Designing a nanobody against an RlpA-like barrel protein

A phenylalanine sits on a loop of the target, just beyond a strand that offers backbone hydrogen bonds. The target is an RlpA-like double-psi beta-barrel domain-containing protein from Elaphomyces granulatus, and the binder is a nanobody. All structures and outcomes here are computed predictions, not measurements.

Target sequence: MLFGKTLVALATVFGLSAAAAHNNGRGTIYFQAGVTGSCGKTEPDSAVIAAISNTFMKGQANSQYCGRKIKVTNVGSNSGAKGKGKTLIVPVEDTCPICGENDIYFSLGAWNKLTDNSAPATIIIDWDFV

Starting nanobody: EVQLQASGGGFVQPGGSLRLSCAASGATFRRAAMGWFRQAPGKEREFVSAITSGDETIHYYADSVKGRFTISRDNSKNTVYLQMNSLRAEDTATYYCAWSRYWSADGAKGYWGQGTQVTVSS

Structure prediction before any mutation:
Amino acid sequence: MLFGKTLVALATVFGLSAAAAHNNGRGTIYFQAGVTGSCGKTEPDSAVIAAISNTFMKGQANSQYCGRKIKVTNVGSNSGAKGKGKTLIVPVEDTCPICGENDIYFSLGAWNKLTDNSAPATIIIDWDFV
Amino acid sequence: EVQLQASGGGFVQPGGSLRLSCAASGATFRRAAMGWFRQAPGKEREFVSAITSGDETIHYYADSVKGRFTISRDNSKNTVYLQMNSLRAEDTATYYCAWSRYWSADGAKGYWGQGTQVTVSS
């Protein structure tokens, strides 16, 4: 038996990422339209921000989730939006009071990045807090 | 409260044109986006076109109408227009104007006008 040397055994590990904590959500677009969000900011429509459900926000102004970043993956669309496979890191800056737990409303700026400037539609999203 | 008055529907031959109008009262374009959905009998409502407000104007079109329909606005009249060219039989539907901050493929959560009928038949 010889000690082989010199194998740099950097196994190429495909890191199997764990599945995202929040899966199969609906992503849709909303417009800021000069309205102050639940986190206290008034943003232009071009801002890159997200609104998440009351499962997290609890109807609170300045929720603990305000300013938290989420990593969102566009998983695809049954309604014609583009951008499948795109990811975006975006801050939570508002509440979506009508969303289910995994659903997100995206500002125009965020929507355009996730959907390659698609018209209003619905995308399927997976996402995590980061 | 926002009220929307849609008009301009009618009967046209294939290849013809119509222009729809949607006048808003009680709101400004800076408070939402405006646009159009349509619904044919026995079919689900579908997005047609929208125009945004705010820092820049962006025009959205469903793939089925892109290149044939043009959305525009006149802020002085609080009115949005949909110019529909090269009309086809499959464009036959009731067209609904909407004013909303929230938009998806099959609806908007906001204010809606009365429908205006567009019929394209030879």

Numbering runs sequentially along each chain, without an antibody scheme. Initially, the binder's Ala33, Thr52 and Trp103 gather around target Phe31, while framework residues Phe47 and Tyr60 rest against target Pro120. Each round mutates the template, meaning the best design so far, and is compared with it.

Round 1 puts glutamate in place of Lys109 in CDR3, which is predicted to be harmless but no improvement. Both side chains lie against target Ile98, suggesting that their carbon stems matter more than their charge. The template keeps lysine.

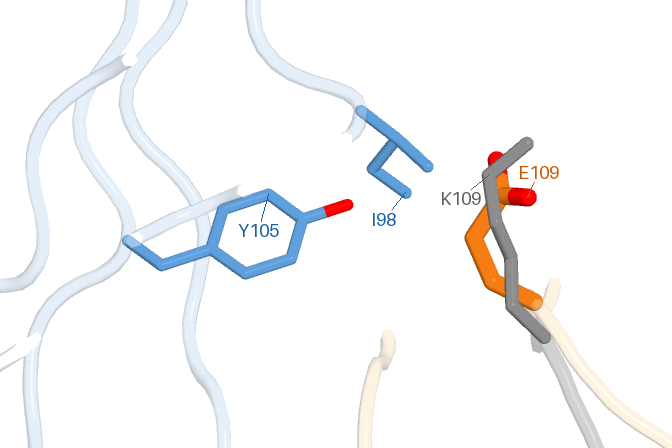
Glutamate in place of Lys109 near target Ile98 and Tyr105, with the old side chain gray, the new one orange and target residues blue. Only one of the repeated predictions is pictured each time, with dashes for its possible hydrogen bonds; the description keeps to bonds found in a majority of the models.

Round 2 combines tryptophan in place of both Arg31 and Ala32 in CDR1 with phenylalanine in place of Trp103 in CDR3. Predicted affinity decreases sharply. The CDR1 pair only grazed the target, whereas Trp103 lay against target Phe31 and Pro120 and shared a backbone hydrogen bond with Ile29. The variant cannot be placed reliably, so added bulk and the smaller ring both remain suspects.

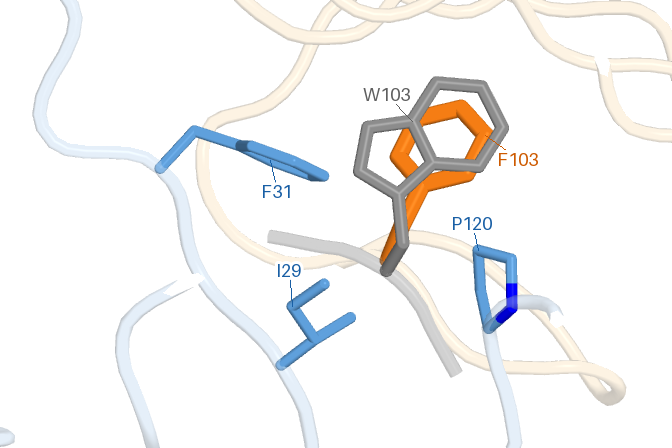
Phenylalanine in place of Trp103, with target Ile29, Phe31 and Pro120.

In round 3, isoleucine in place of Ser104 in CDR3 is expected to reduce affinity. Serine only brushed target Arg26, Thr28 and the Pro120 to Thr122 stretch. The variant's pose is uncertain, but a branched hydrophobic group may fit this largely polar spot badly.

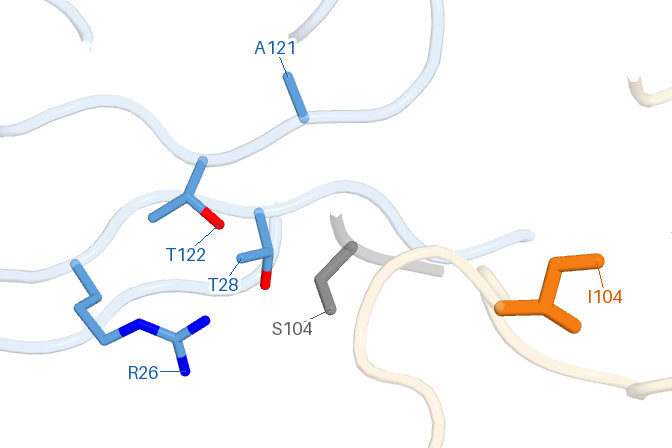
Isoleucine in place of Ser104, laid onto the earlier pose, with target Arg26, Thr28, Ala121 and Thr122.

Round 4 pairs leucine in place of Ser53 in CDR2 with glutamate in place of Lys109. The result is a better predicted binder and becomes the template. Glu109 retains the contact with target Ile98, while Leu53 makes no lasting contact where serine skimmed target Asp45. Elsewhere, binder Ser104 gains a hydrogen bond to target Arg26, and binder Glu56 approaches the like-charged Asp45. Since glutamate alone was neutral, leucine probably contributes, perhaps by reshaping its loop.

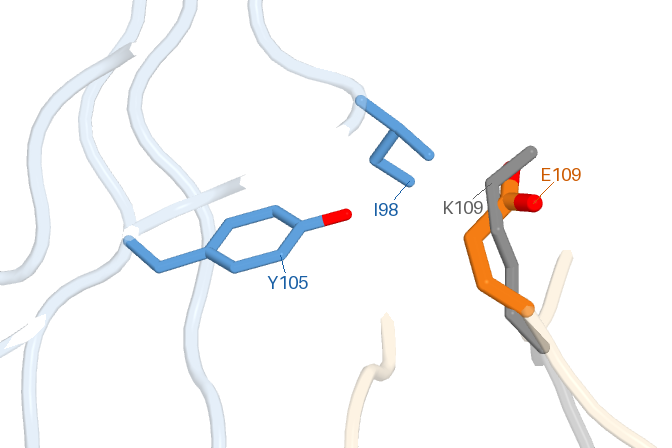
Glutamate in place of Lys109, with target Ile98 and Tyr105.

Isoleucine in place of Arg31 and phenylalanine in place of Trp103, in round 5, are predicted to destabilize the complex severely. In this template Arg31 hydrogen-bonds to the backbone of target Gly34 and touches Val35, while Trp103 still covers target Phe31 and Pro120. No dependable pose emerges. Phenylalanine is shared with round 2, but Arg31 changes both times too.

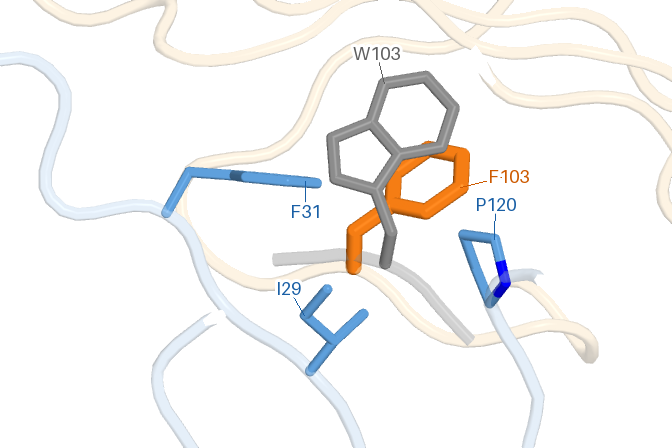
Phenylalanine in place of Trp103, beside target Ile29, Phe31 and Pro120.

Round 6 tries serine in place of Thr52 in CDR2, which is expected to enhance affinity and joins the template. Serine meets target Phe31 as threonine did, while binder Ser104 loses its contacts with target Arg26 and Thr28. These changes do not explain the gain, though shedding a methyl group may ease the fit around the ring.

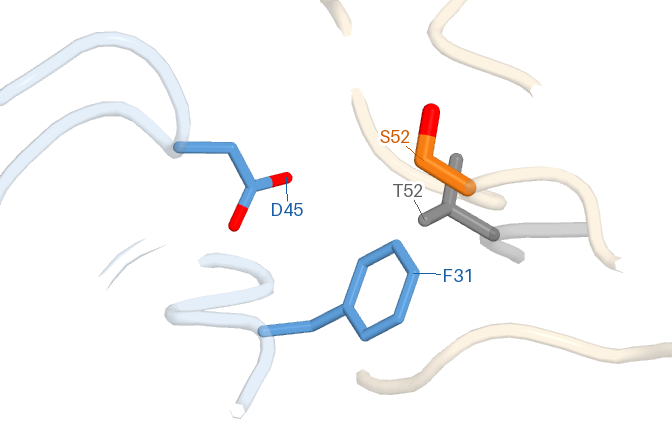
Serine in place of Thr52, with target Phe31 and Asp45.

With tyrosine in place of Arg31 in round 7, predicted affinity decreases. The ring rests on target Gly34 but gives up arginine's hydrogen bond to that backbone and its contact with Val35. A long, flexible hydrogen-bond donor seems better suited to this loop.

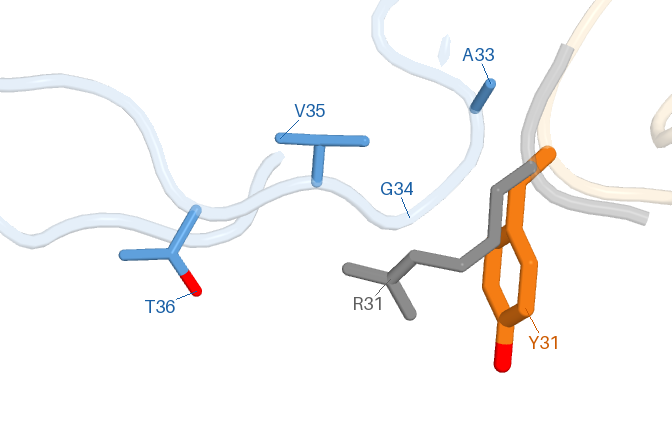
Tyrosine in place of Arg31, with target Ala33, Gly34, Val35 and Thr36.

Round 8 introduces glutamate in place of Tyr102 and methionine in place of Ser104, both in CDR3, giving a much poorer predicted binder. Tyr102 lay against target Tyr30 and Tyr105, while Ser104 hardly reached Pro120 and Ala121. The pose is now unresolved. Putting a charge against an aromatic patch could be costly, as could crowding at position 104.

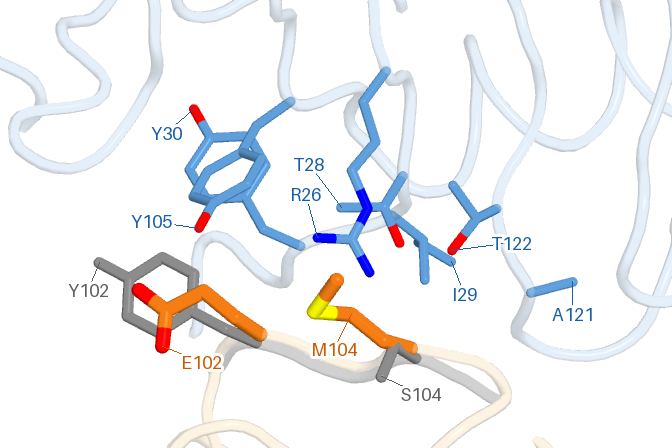
Glutamate in place of Tyr102 and methionine in place of Ser104, with target residues including Thr28, Tyr30 and Tyr105.

In round 9, tyrosine in place of Glu56 in CDR2 and valine in place of Ala105 in CDR3 are predicted to be very harmful. Glu56 hydrogen-bonded to target Ser46 and the backbone of Asp45, despite the nearby like charge, and Ala105 sat against target Ala121. Either new side chain may be too bulky, but without a trustworthy pose this is conjecture.

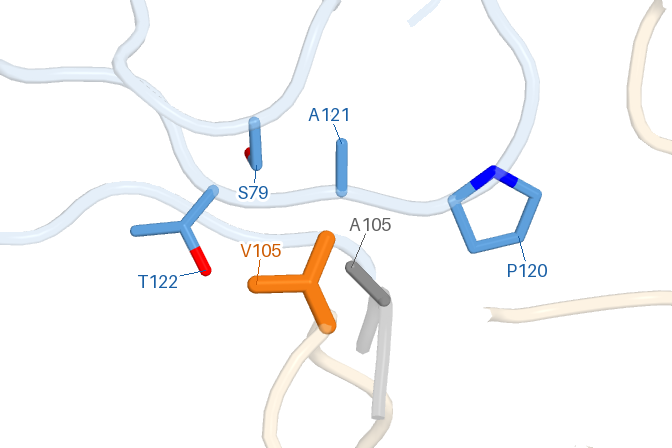
Valine in place of Ala105, with target Ser79, Pro120, Ala121 and Thr122.

Serine in place of the binder's Ala33 in CDR1, in round 10, is expected to reduce affinity greatly. It still touches target Phe31, but binder Ser52 no longer does. The added hydroxyl probably disturbs a snug, nonpolar seat for the ring.

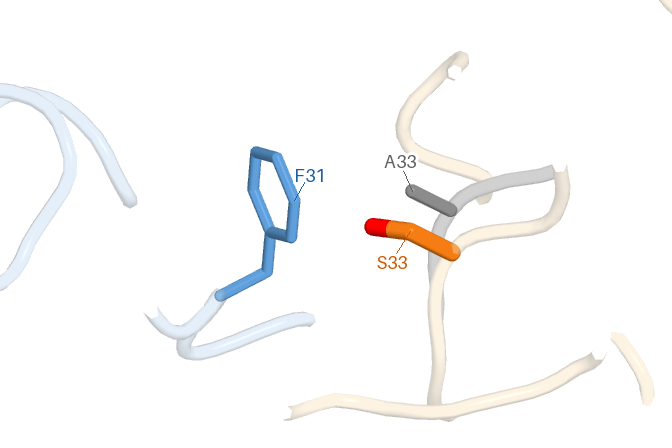
Serine in place of binder Ala33, with target Phe31.

Round 11 sets methionine in place of Ala33 and tyrosine in place of Arg101 in CDR3, and predicted affinity decreases steeply. Alanine contacted target Phe31, while Arg101 hydrogen-bonded to that residue's backbone and lay along target Tyr30 and Val35. No convincing pose is found. Methionine may overfill the ring's seat, and tyrosine may be too rigid to follow arginine's path.

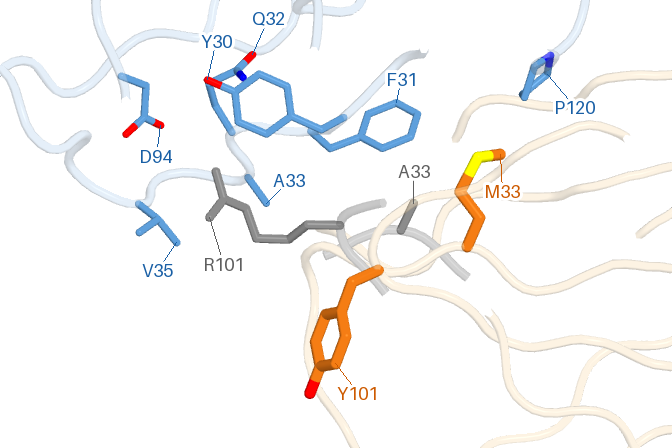
Methionine in place of binder Ala33 and tyrosine in place of Arg101, with target residues including Tyr30, Phe31 and Val35.

Round 12 brings proline in place of Ala33, valine in place of Glu56 and tryptophan in place of Tyr102. Together they are predicted to stabilize the complex, and all three enter the template. Proline keeps a compact, nonpolar contact with target Phe31, and tryptophan offers target Tyr30 and Tyr105 a broader ring. Valine loses glutamate's hydrogen bonds but also removes the like charge beside target Asp45. Binder Arg31 and Arg101 now touch target Ala33, and Ser104 regains target Thr28, while binder Tyr60 leaves target Ile29 and Leu108. No single mutation can be credited.

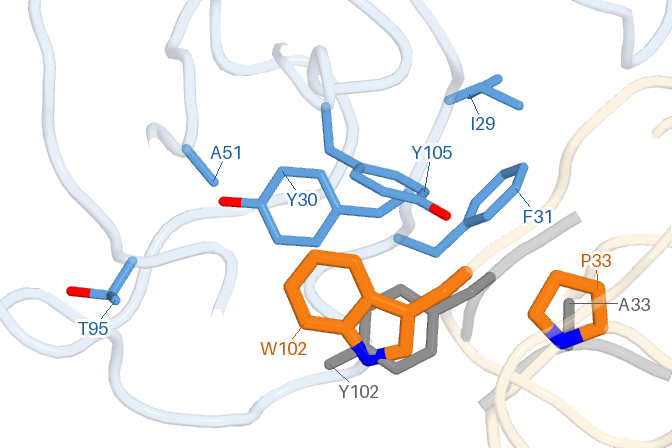
Proline in place of binder Ala33 and tryptophan in place of Tyr102, with target residues including Tyr30, Phe31 and Tyr105.

Round 13 has asparagine in place of Asp55 in CDR2, isoleucine in place of Trp103 and valine in place of Ser104. This is a far poorer predicted binder. Asp55 scarcely met target Ser46, so losing tryptophan's broad face or altering serine's contact with target Thr28 seems the likelier cause, although the variant has no reliable pose.

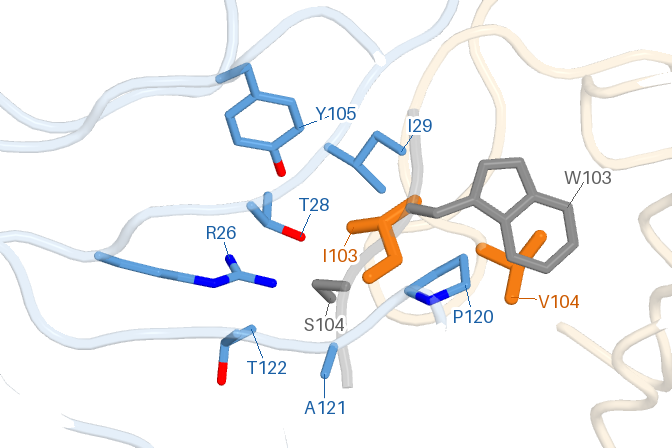
Isoleucine in place of Trp103 and valine in place of Ser104, with target residues including Thr28, Ile29 and Pro120.

In round 14, valine in place of both Arg31 and Ser104, with tyrosine in place of Glu109, is predicted to be highly harmful. Val31 and Tyr109 preserve the contacts with target Ala33 and Ile98, but Val104 leaves Thr28. Binder Trp103 loses target Phe31, and binder Ala105 loses its backbone hydrogen bond to target Thr122. CDR3 appears displaced, and gains such as a salt bridge from binder Arg101 to target Asp94 do not compensate.

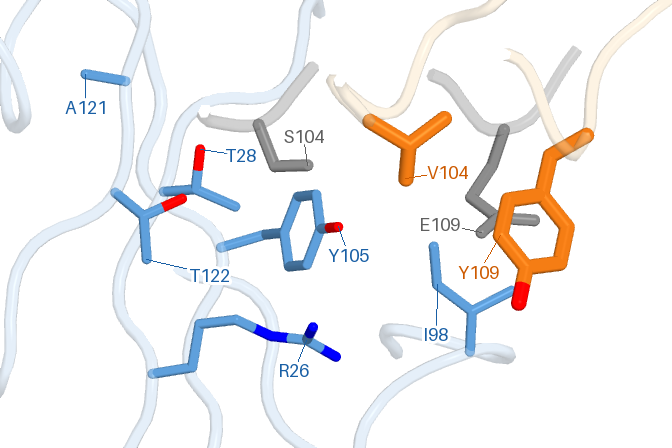
Valine in place of Ser104 and tyrosine in place of Glu109, with target residues including Thr28, Ile98 and Tyr105.

Round 15 uses valine in place of Ile58 in CDR2, leucine in place of Trp103 and isoleucine in place of Glu109. A large decrease in predicted affinity follows. Ile109 holds target Ile98, but Val58 hardly reaches Leu108, and Leu103 only grazes Ile29 and Phe31, without the backbone hydrogen bond. Binder Arg101 and Ala105 also lose hydrogen bonds. The smaller side chains probably leave the interface underfilled.

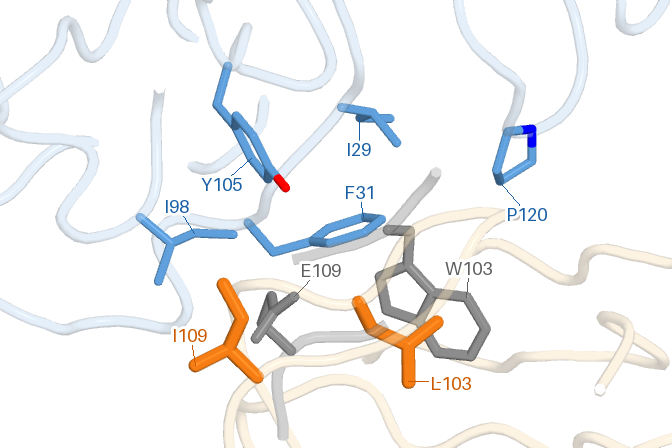
Leucine in place of Trp103 and isoleucine in place of Glu109, with target residues including Ile29, Phe31 and Ile98.

Round 16 combines threonine in place of Ser52, lysine in place of Arg101 and tyrosine in place of Ala105, and is expected to reduce affinity substantially. Threonine still meets target Phe31, though it reverses an earlier gain. Lysine keeps the backbone pairing with Phe31 but lacks arginine's further hydrogen bonds to the Phe31 and Gln32 backbone and its contacts with target Ala33 and Val35. The new tyrosine touches target Ser79 and Ala121 but loses the hydrogen bond to Thr122. Each could contribute.

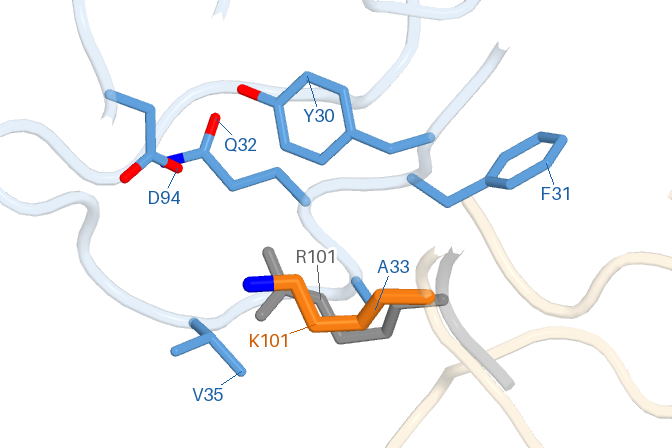
Lysine in place of Arg101, with target residues including Phe31, Gln32, Ala33 and Val35.

The best design is the template from round 12, a far better predicted binder than the start, with a confidently modelled interface. Its mutations are Pro33, Ser52, Leu53, Val56, Trp102 and Glu109.

Final nanobody: EVQLQASGGGFVQPGGSLRLSCAASGATFRRAPMGWFRQAPGKEREFVSAISLGDVTIHYYADSVKGRFTISRDNSKNTVYLQMNSLRAEDTATYYCAWSRWWSADGAEGYWGQGTQVTVSS

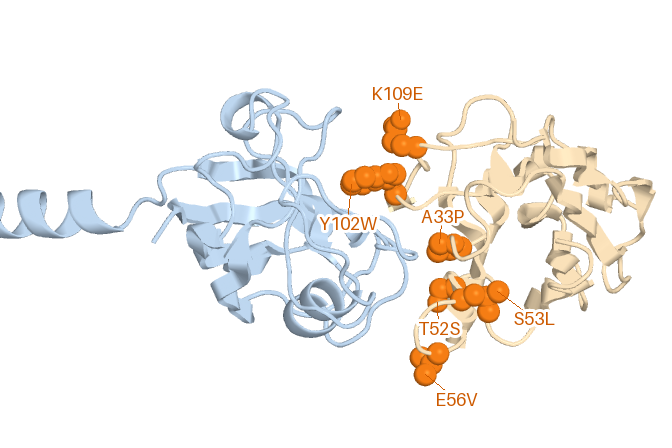
The final complex, with the target pale blue, the binder pale orange and side chains that differ from the start as orange spheres.

The predictions favor surrounding target Phe31 with a compact nonpolar residue at binder position 33, serine at 52 and tryptophan at 103. In CDR3, they favor Arg101 bonding to the target's loop backbone, an aromatic at 102 against target Tyr30 and Tyr105, and small residues at 104 and 105. Around this core, binder Phe47 and Tyr60 cover target Pro120, Ile58 meets target Leu108, and Asp106 forms a salt bridge with target Arg26. Position 109 accepts either charge against target Ile98.

Single mutations argue against a hydroxyl at binder position 33, tyrosine at 31 and isoleucine at 104. Replacing Arg101 or Trp103, or enlarging Ala105, also looks best avoided, though those predictions come only from combined mutations.